# Fitting a nanobody to a TraR/DksA family regulator

A protein surface that mixes exposed hydrophobic side chains with charged ones poses a double problem. A binder must cover the nonpolar patches while leaving each nearby charge either a partner or access to water. The site studied here, a largely helical face of a bacterial TraR/DksA family transcriptional regulator, posed that problem to a nanobody of 120 residues.

Target sequence: MNKEERALLKQKIIDTIQQTREEIRHLEDATQPIAPENAIGRVSRMDAINNKSVSEATLRSAKKKLSNLEAALTKVDLPEFGICVRCKQAIPPARLMFMPQSNRCVRCAER

Starting nanobody: QVQLQESGGGLVQPGGSLRLSCAASGFISKNALESWVRQAPGEGREWVSSIDLSTGTTYYADSVKGRFTIARDNVKNTLYLLMDSLKSDDTAVYYCAREVQVGNQYFQSWGQGTQVTVSS

Predicted starting complex, target first:
Amino acid sequence: MNKEERALLKQKIIDTIQQTREEIRHLEDATQPIAPENAIGRVSRMDAINNKSVSEATLRSAKKKLSNLEAALTKVDLPEFGICVRCKQAIPPARLMFMPQSNRCVRCAER
Amino acid sequence: QVQLQESGGGLVQPGGSLRLSCAASGFISKNALESWVRQAPGEGREWVSSIDLSTGTTYYADSVKGRFTIARDNVKNTLYLLMDSLKSDDTAVYYCAREVQVGNQYFQSWGQGTQVTVSS
């Protein structure tokens, strides 16, 4: 990976971290407890409960993604960055740019 | 659920050309990375080419640059690999793969593969 490619990827990681943090804030708002006296009706309350369950699963996924991105940022300048942890081959540049948090190549991610 | 089906493989002579197709059924999303990956006998899978559907950016492994072209028909939801100047080293089973981002989650699908054989 040359200097220009590394700089572009580092900026992508930074931008994706900011995006993911913003999405986490929105999801945390969506998972707040639903007060009984504020329910407009049974249909509205049921929709809010269902949305909360979906938002909680999405929130856990976003927090894991953020953790992986922060780890990638601490390592992006190291020469071993971009090497699949499983098979030790280079991760394709397309995959690094699409999901910079990934530490596995396309084959090893197939699980 | 997305299903992927490769076609267009076959036997060609060195220097010949082939066009591989990967038809996708199901959900269409611009937040996707579509890739070609090949596996020669007795070897691991080797990444060949990708296209990022959100940016249109194409990527190629050094071993195929200038010879292969990745393209996509968004109306038919079909990914192509145009292979020119084929060499015996290109002999492999070629798979398409699609990674789709939905929210903060990524989902991966693979086709079953199509055989390309380059032999005199």

Residues are numbered sequentially along each chain, without an antibody numbering scheme. At the start, the binder's L33, W47, Y59 and Y106 covered a mostly nonpolar target stretch from P92 to M99, within which R95 formed a salt bridge with binder E99. In the CDR3 loop, binder N104 reached target E23, A62 and K65, while binder Q108 and W110 met the patch around target V106.

A script chose the swaps and applied each set to the running best. All structures and binding effects described here were predicted, and none was measured.

## Design 1: Y59T and N104Q

The predicted change in binding for Y59T with N104Q was a decrease. Binder Y59, in CDR2, had rested on target A94, and binder N104 had hydrogen-bonded to target E23 and K65. Threonine offers less surface than tyrosine, and glutamine moves the amide outward, so either swap could have spoiled the fit. The variant could not be placed reliably on the target.

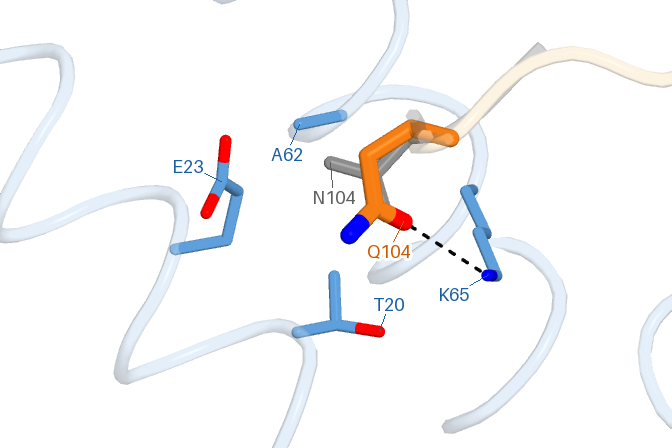
N104Q beside target E23, A62 and K65, with the old side chain in gray, the new one in orange and target residues in blue. Each close-up shows one of several predicted models, with close polar atoms joined by dashes; the discussion ignores those that don't recur across predictions.

## Design 2: Y59M and Q108W

Owing to Y59M and Q108W, the modelled interaction was undermined. A flexible chain replaced the ring on target A94, and a bulky indole replaced the amide that had hydrogen-bonded to the backbone of target V106. Both were plausible costs, but no dependable structure emerged to distinguish them.

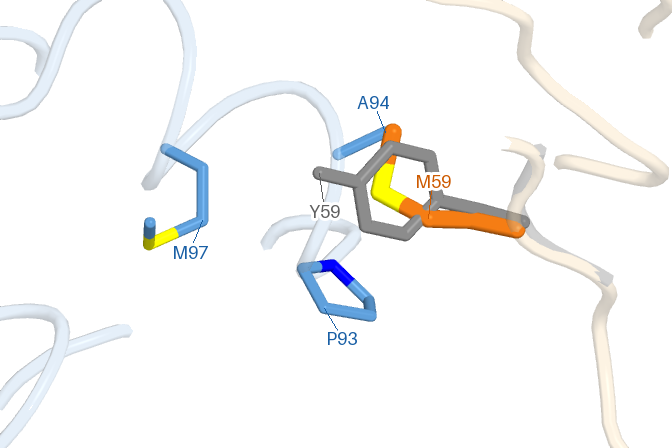
Y59M overlaid on the earlier pose, near target P93, A94 and M97.

## Design 3: A32K, L33W and S50W

Between the running best and the variant with A32K, L33W and S50W, the better predicted binder was the running best. In CDR1, binder L33 had lain against target A94 and F98, which binder S50 and A32, respectively, only grazed. Enlarging all three may have crowded this patch, although the new arrangement was uncertain.

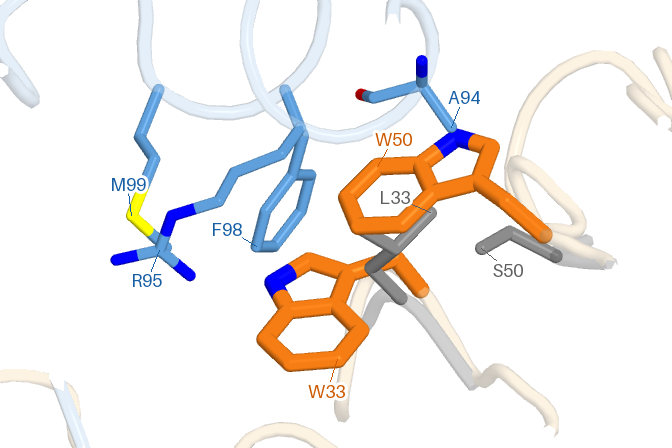
L33W and S50W superimposed on the earlier pose, with target A94, R95, F98 and M99.

## Design 4: D52W and Q108E

The design carrying D52W and Q108E was computed to bind more weakly than the running best. Binder D52, in CDR2, had lain at the edge of target F98. Unlike glutamine, a charged glutamate side chain cannot donate a hydrogen bond, which might have cost the link to target V106. No trustworthy pose was available to check this.

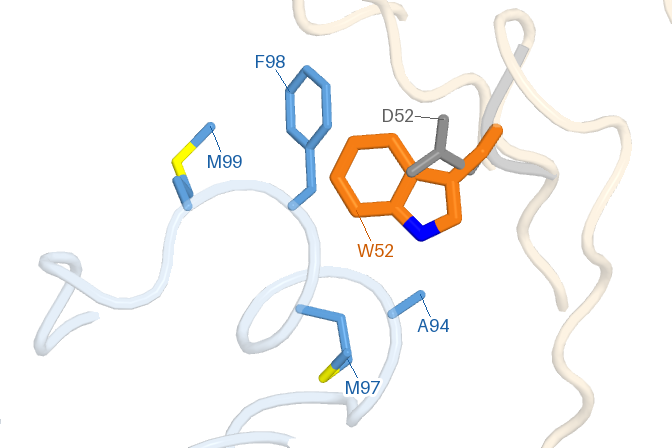
D52W laid onto the earlier pose, beside target A94, M97, F98 and M99.

## Design 5: A32F and Q108Y

A32F and Q108Y, placed in the running best, appeared unfavorable to predicted binding. Binder A32 had skimmed target F98, and binder Q108 had bonded to the backbone of target V106. Aromatic rings can suit such nonpolar neighbors, but they need room. The variant found no convincing orientation, so crowding remained a conjecture.

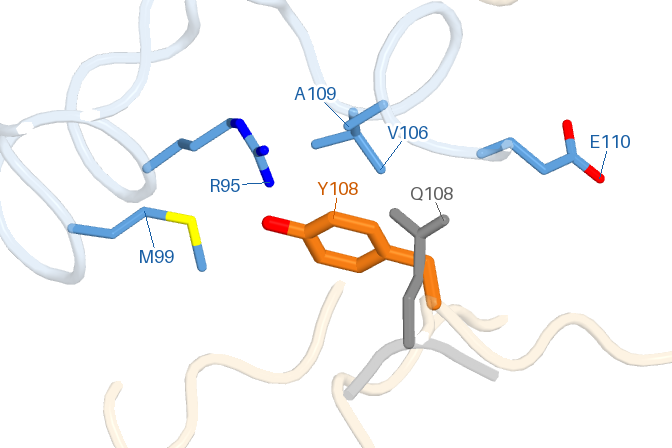
Q108Y overlaid on the earlier pose, near target V106, A109 and E110.

## Design 6: L33W and N104K

With L33W and N104K in place, the target was predicted to be engaged worse than by the running best, which was still the starting nanobody. The new contacts were unresolved. Tryptophan may have been too large for leucine's place on target A94 and F98, and lysine, though complementary to target E23, risked repulsion from target K65.

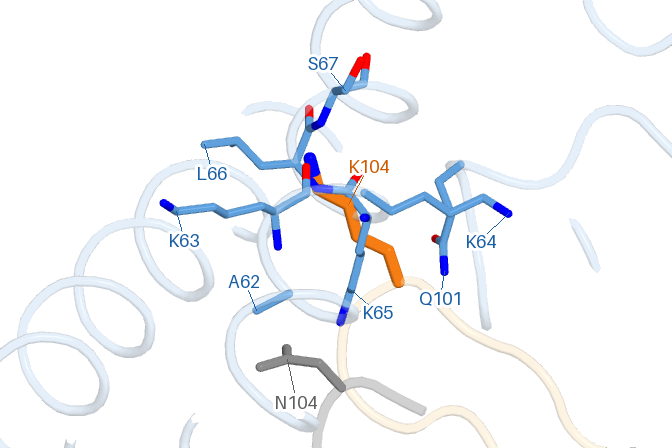
N104K superimposed on the earlier pose, with target A62, K65 and Q101.

## Design 7: Q101E and N104F

For the CDR3 swaps Q101E and N104F, the computed change in binding was a large increase. Binder Q101 had only brushed target K65 and F98, whereas E101 formed a salt bridge with that lysine. Binder F104 gave up asparagine's hydrogen bonds and spread across target E23, L27, T58, S61 and A62. Elsewhere, binder Y59 gained contact with target P93, and binder Q108 with target E110.

The swaps may have divided the work, with the ring covering helical surface while the carboxylate took over as the lysine's partner. Neither was tested alone, and both were carried forward.

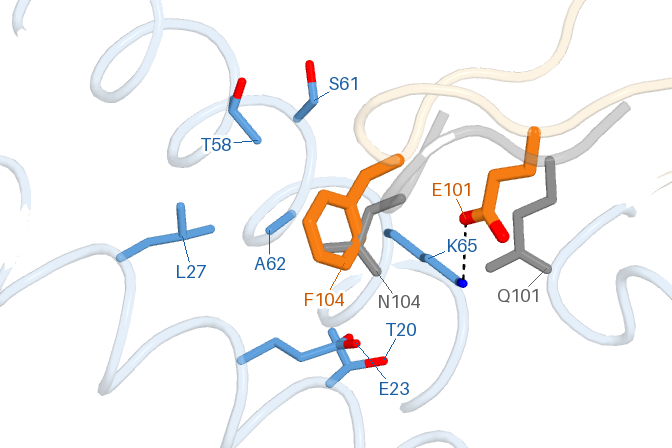
N104F and Q101E with target E23, L27, T58, S61, A62 and K65.

## Design 8: Y59K and Y106I

Y59K and Y106I together weakened the predicted interaction. Binder K59 still met target A94 but no longer P93. In CDR3, binder I106 kept target M99 while losing tyrosine's contact with target F98 and its hydrogen bond to target Q101. The cost could not be assigned to either swap alone.

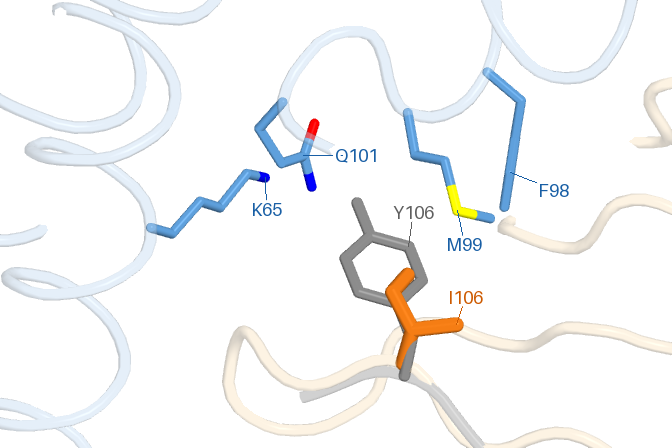
Y106I among target K65, F98, M99 and Q101.

## Design 9: E99V and Q108W

Set against the variant with E99V and Q108W, the running best was by far the better predicted binder. Valine could not reproduce the salt bridge from binder E99 to target R95, and tryptophan replaced a glutamine hydrogen-bonded to target V106 and E110. Leaving an interfacial arginine unpaired was a likely penalty, though the complex was too uncertain to show it.

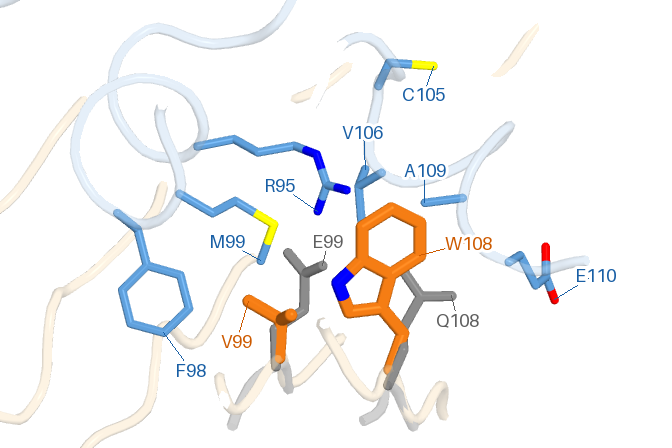
Q108W and E99V laid onto the earlier pose, near target R95, M99, V106 and E110.

## Design 10: G103T and F104H

The nanobody bearing G103T and F104H was expected to bind about as strongly as the running best. Binder H104 lost target L27 and T58 but added K65, while binder T103 settled against target T58. Binder Q105 gained contact with target S61, and binder E99 lost target M99. Another flat ring, helped by its neighbors, apparently sufficed. The swaps were not kept.

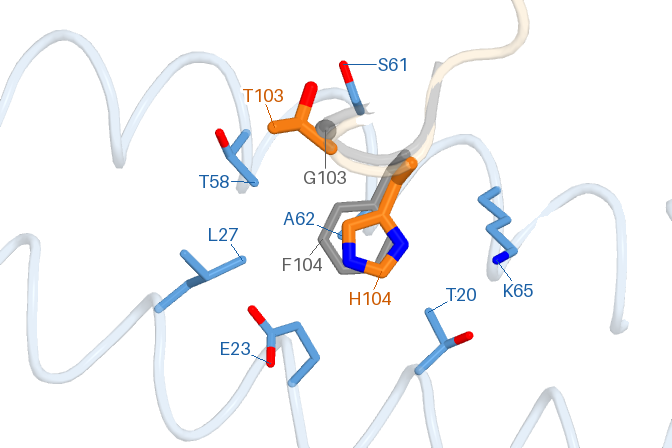
F104H and G103T beside target E23, L27, T58, S61, A62 and K65.

## Design 11: A32I, G103Q and F104L

Introduced into the running best, A32I, G103Q and F104L seemed highly unfavorable to modelled binding. Binder I32 and Q103 stayed on the fringe of the interface. Binder L104 retained only target E23 and A62, losing L27, T58 and S61. This suggested that hydrophobicity alone could not replace the breadth of a ring.

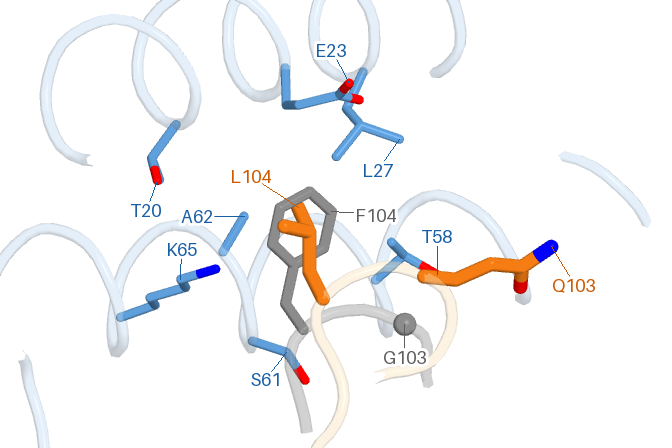
F104L and G103Q with target E23, L27, T58, S61 and A62.

## Design 12: N31S, L33V and F104V

With N31S, L33V and F104V, predicted engagement of the target was far worse than with the running best. Binder N31 had scarcely reached target F98, but binder L33 had covered target A94, R95 and F98, and binder F104 had spanned the helical patch. The short valines probably left both sites underfilled, although no reliable complex was obtained.

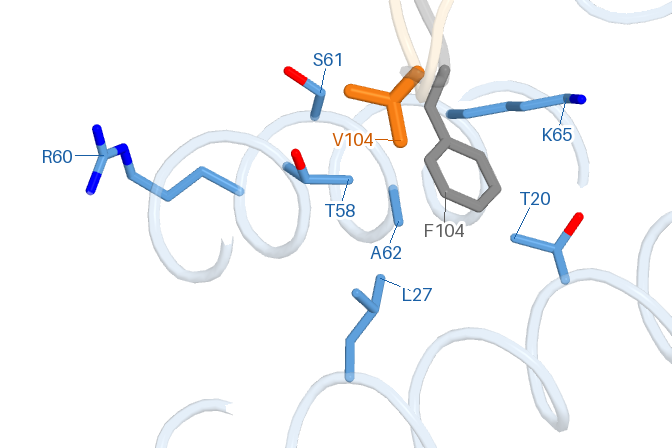
F104V overlaid on the earlier pose, near target L27, T58, S61 and A62.

## Design 13: N31D and Q108T

The predicted effect of N31D and Q108T was an increase in binding. Binder D31 remained marginal to target F98, while binder T108 traded glutamine's hydrogen bonds for packing against target V106. Binder E99 also reached that valine, and target E110 gained a hydrogen bond from binder W110 as it lost a salt bridge to binder R45. Compact threonine may have let this region settle closer. Both swaps joined the running best.

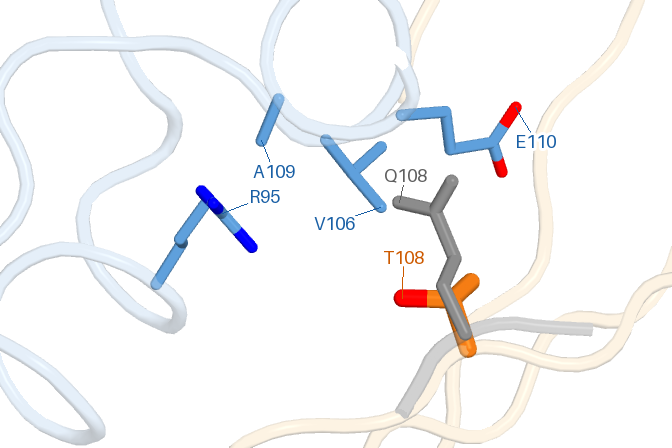
Q108T among target R95, V106, A109 and E110.

## Design 14: D52N and G103R

As a result of D52N and G103R, the computed interaction was severely undermined. Binder D52 had made only glancing contact with target F98, as had binder G103 with target T58 and S61. Arginine was the more drastic change, adding bulk and charge where glycine had allowed an unusually free backbone, but the variant's placement was too doubtful to establish a cause.

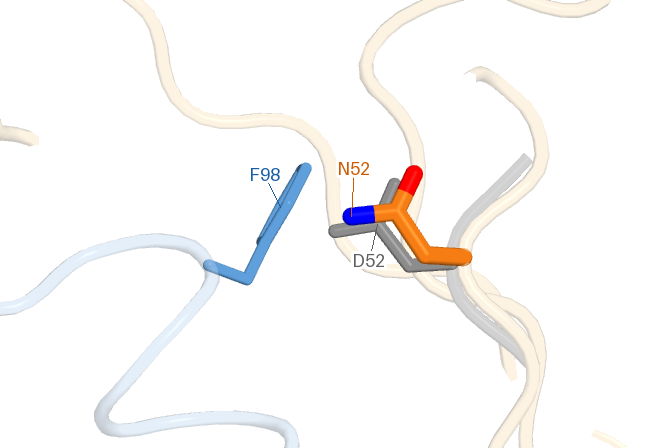
D52N superimposed on the earlier pose, beside target F98.

## Design 15: D31G, S50Y and E101R

Of the running best and the variant with D31G, S50Y and E101R, the former was predicted to bind much better. Arginine reversed the charge that had paired with target K65, and tyrosine added bulk where serine had just reached target A94. Repulsion and crowding were both reasonable inferences, with no settled pose to separate them.

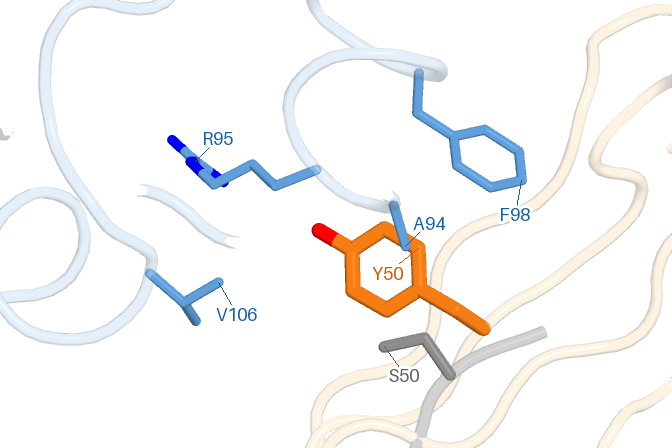
S50Y with target A94, R95, F98 and V106.

## Design 16: S29P, D52N and Y106P

The design with S29P, D52N and Y106P was predicted to bind more strongly than the running best, and all three swaps were kept. Binder position 29, in CDR1, had no lasting target contact before or after, and binder N52 stayed peripheral. Binder P106 held target M99 but gave up target F98 and Q101. Binder E101 now hydrogen-bonded to that glutamine and packed against target K65, while binder E99 lost target M99.

These contacts did not clearly explain the gain, which may have come from prolines stiffening their loops. The tolerance of D52N here pointed to G103R as the likelier liability in design 14.

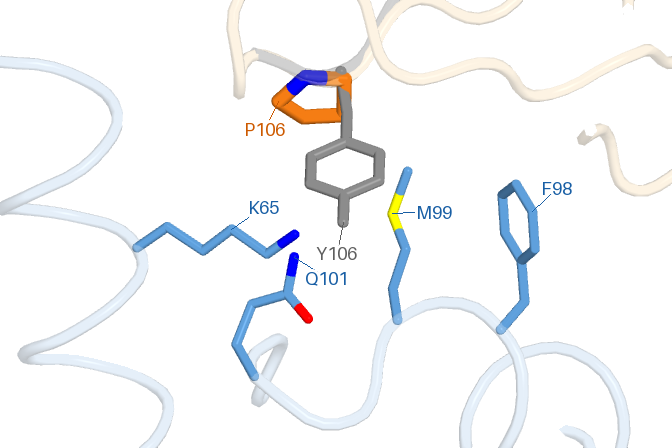
Y106P beside target K65, F98, M99 and Q101.

## The combined swaps

Design 16 was the best overall, with predicted binding far better than at the start and a confidently modelled interface. It carried S29P, N31D, D52N, Q101E, N104F, Y106P and Q108T.

Final nanobody: QVQLQESGGGLVQPGGSLRLSCAASGFIPKDALESWVRQAPGEGREWVSSINLSTGTTYYADSVKGRFTIARDNVKNTLYLLMDSLKSDDTAVYYCAREVEVGFQPFTSWGQGTQVTVSS

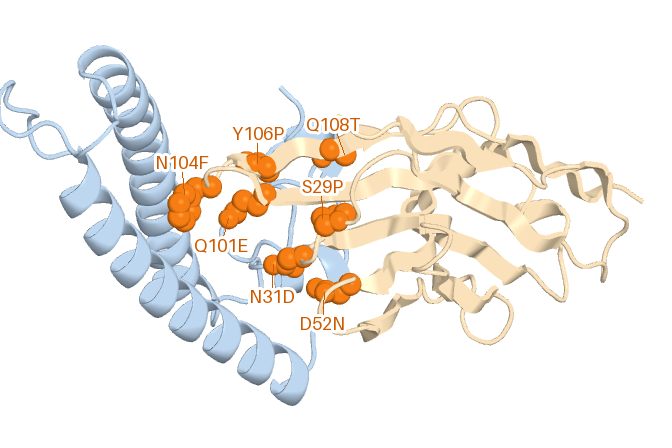
The whole final complex, with the target in pale blue, the binder in pale orange and side chains that differ from the start as orange spheres.

## What this target asked of a binder

The predictions favored nonpolar coverage with acidic partners for the target's basic residues. Binder L33, W47 and Y59 covered the target stretch from P92 to F98, while glutamates at binder positions 99 and 101 paired with target R95 and K65. A flat ring at binder position 104 suited the helical surface around target E23 and A62. Proline at binder position 106 sufficed for target M99, and a compact threonine at 108 joined binder W110 on target V106.

The predictions disfavored designs that removed either glutamate, replaced the ring at binder position 104 with an aliphatic chain, altered binder L33 or Y59, or put bulky side chains at binder positions 32, 50 or 108. Long side chains at binder position 103 also accompanied losses. Because every design combined swaps, these preferences remained inferences, with the best support where the same chemistry recurred.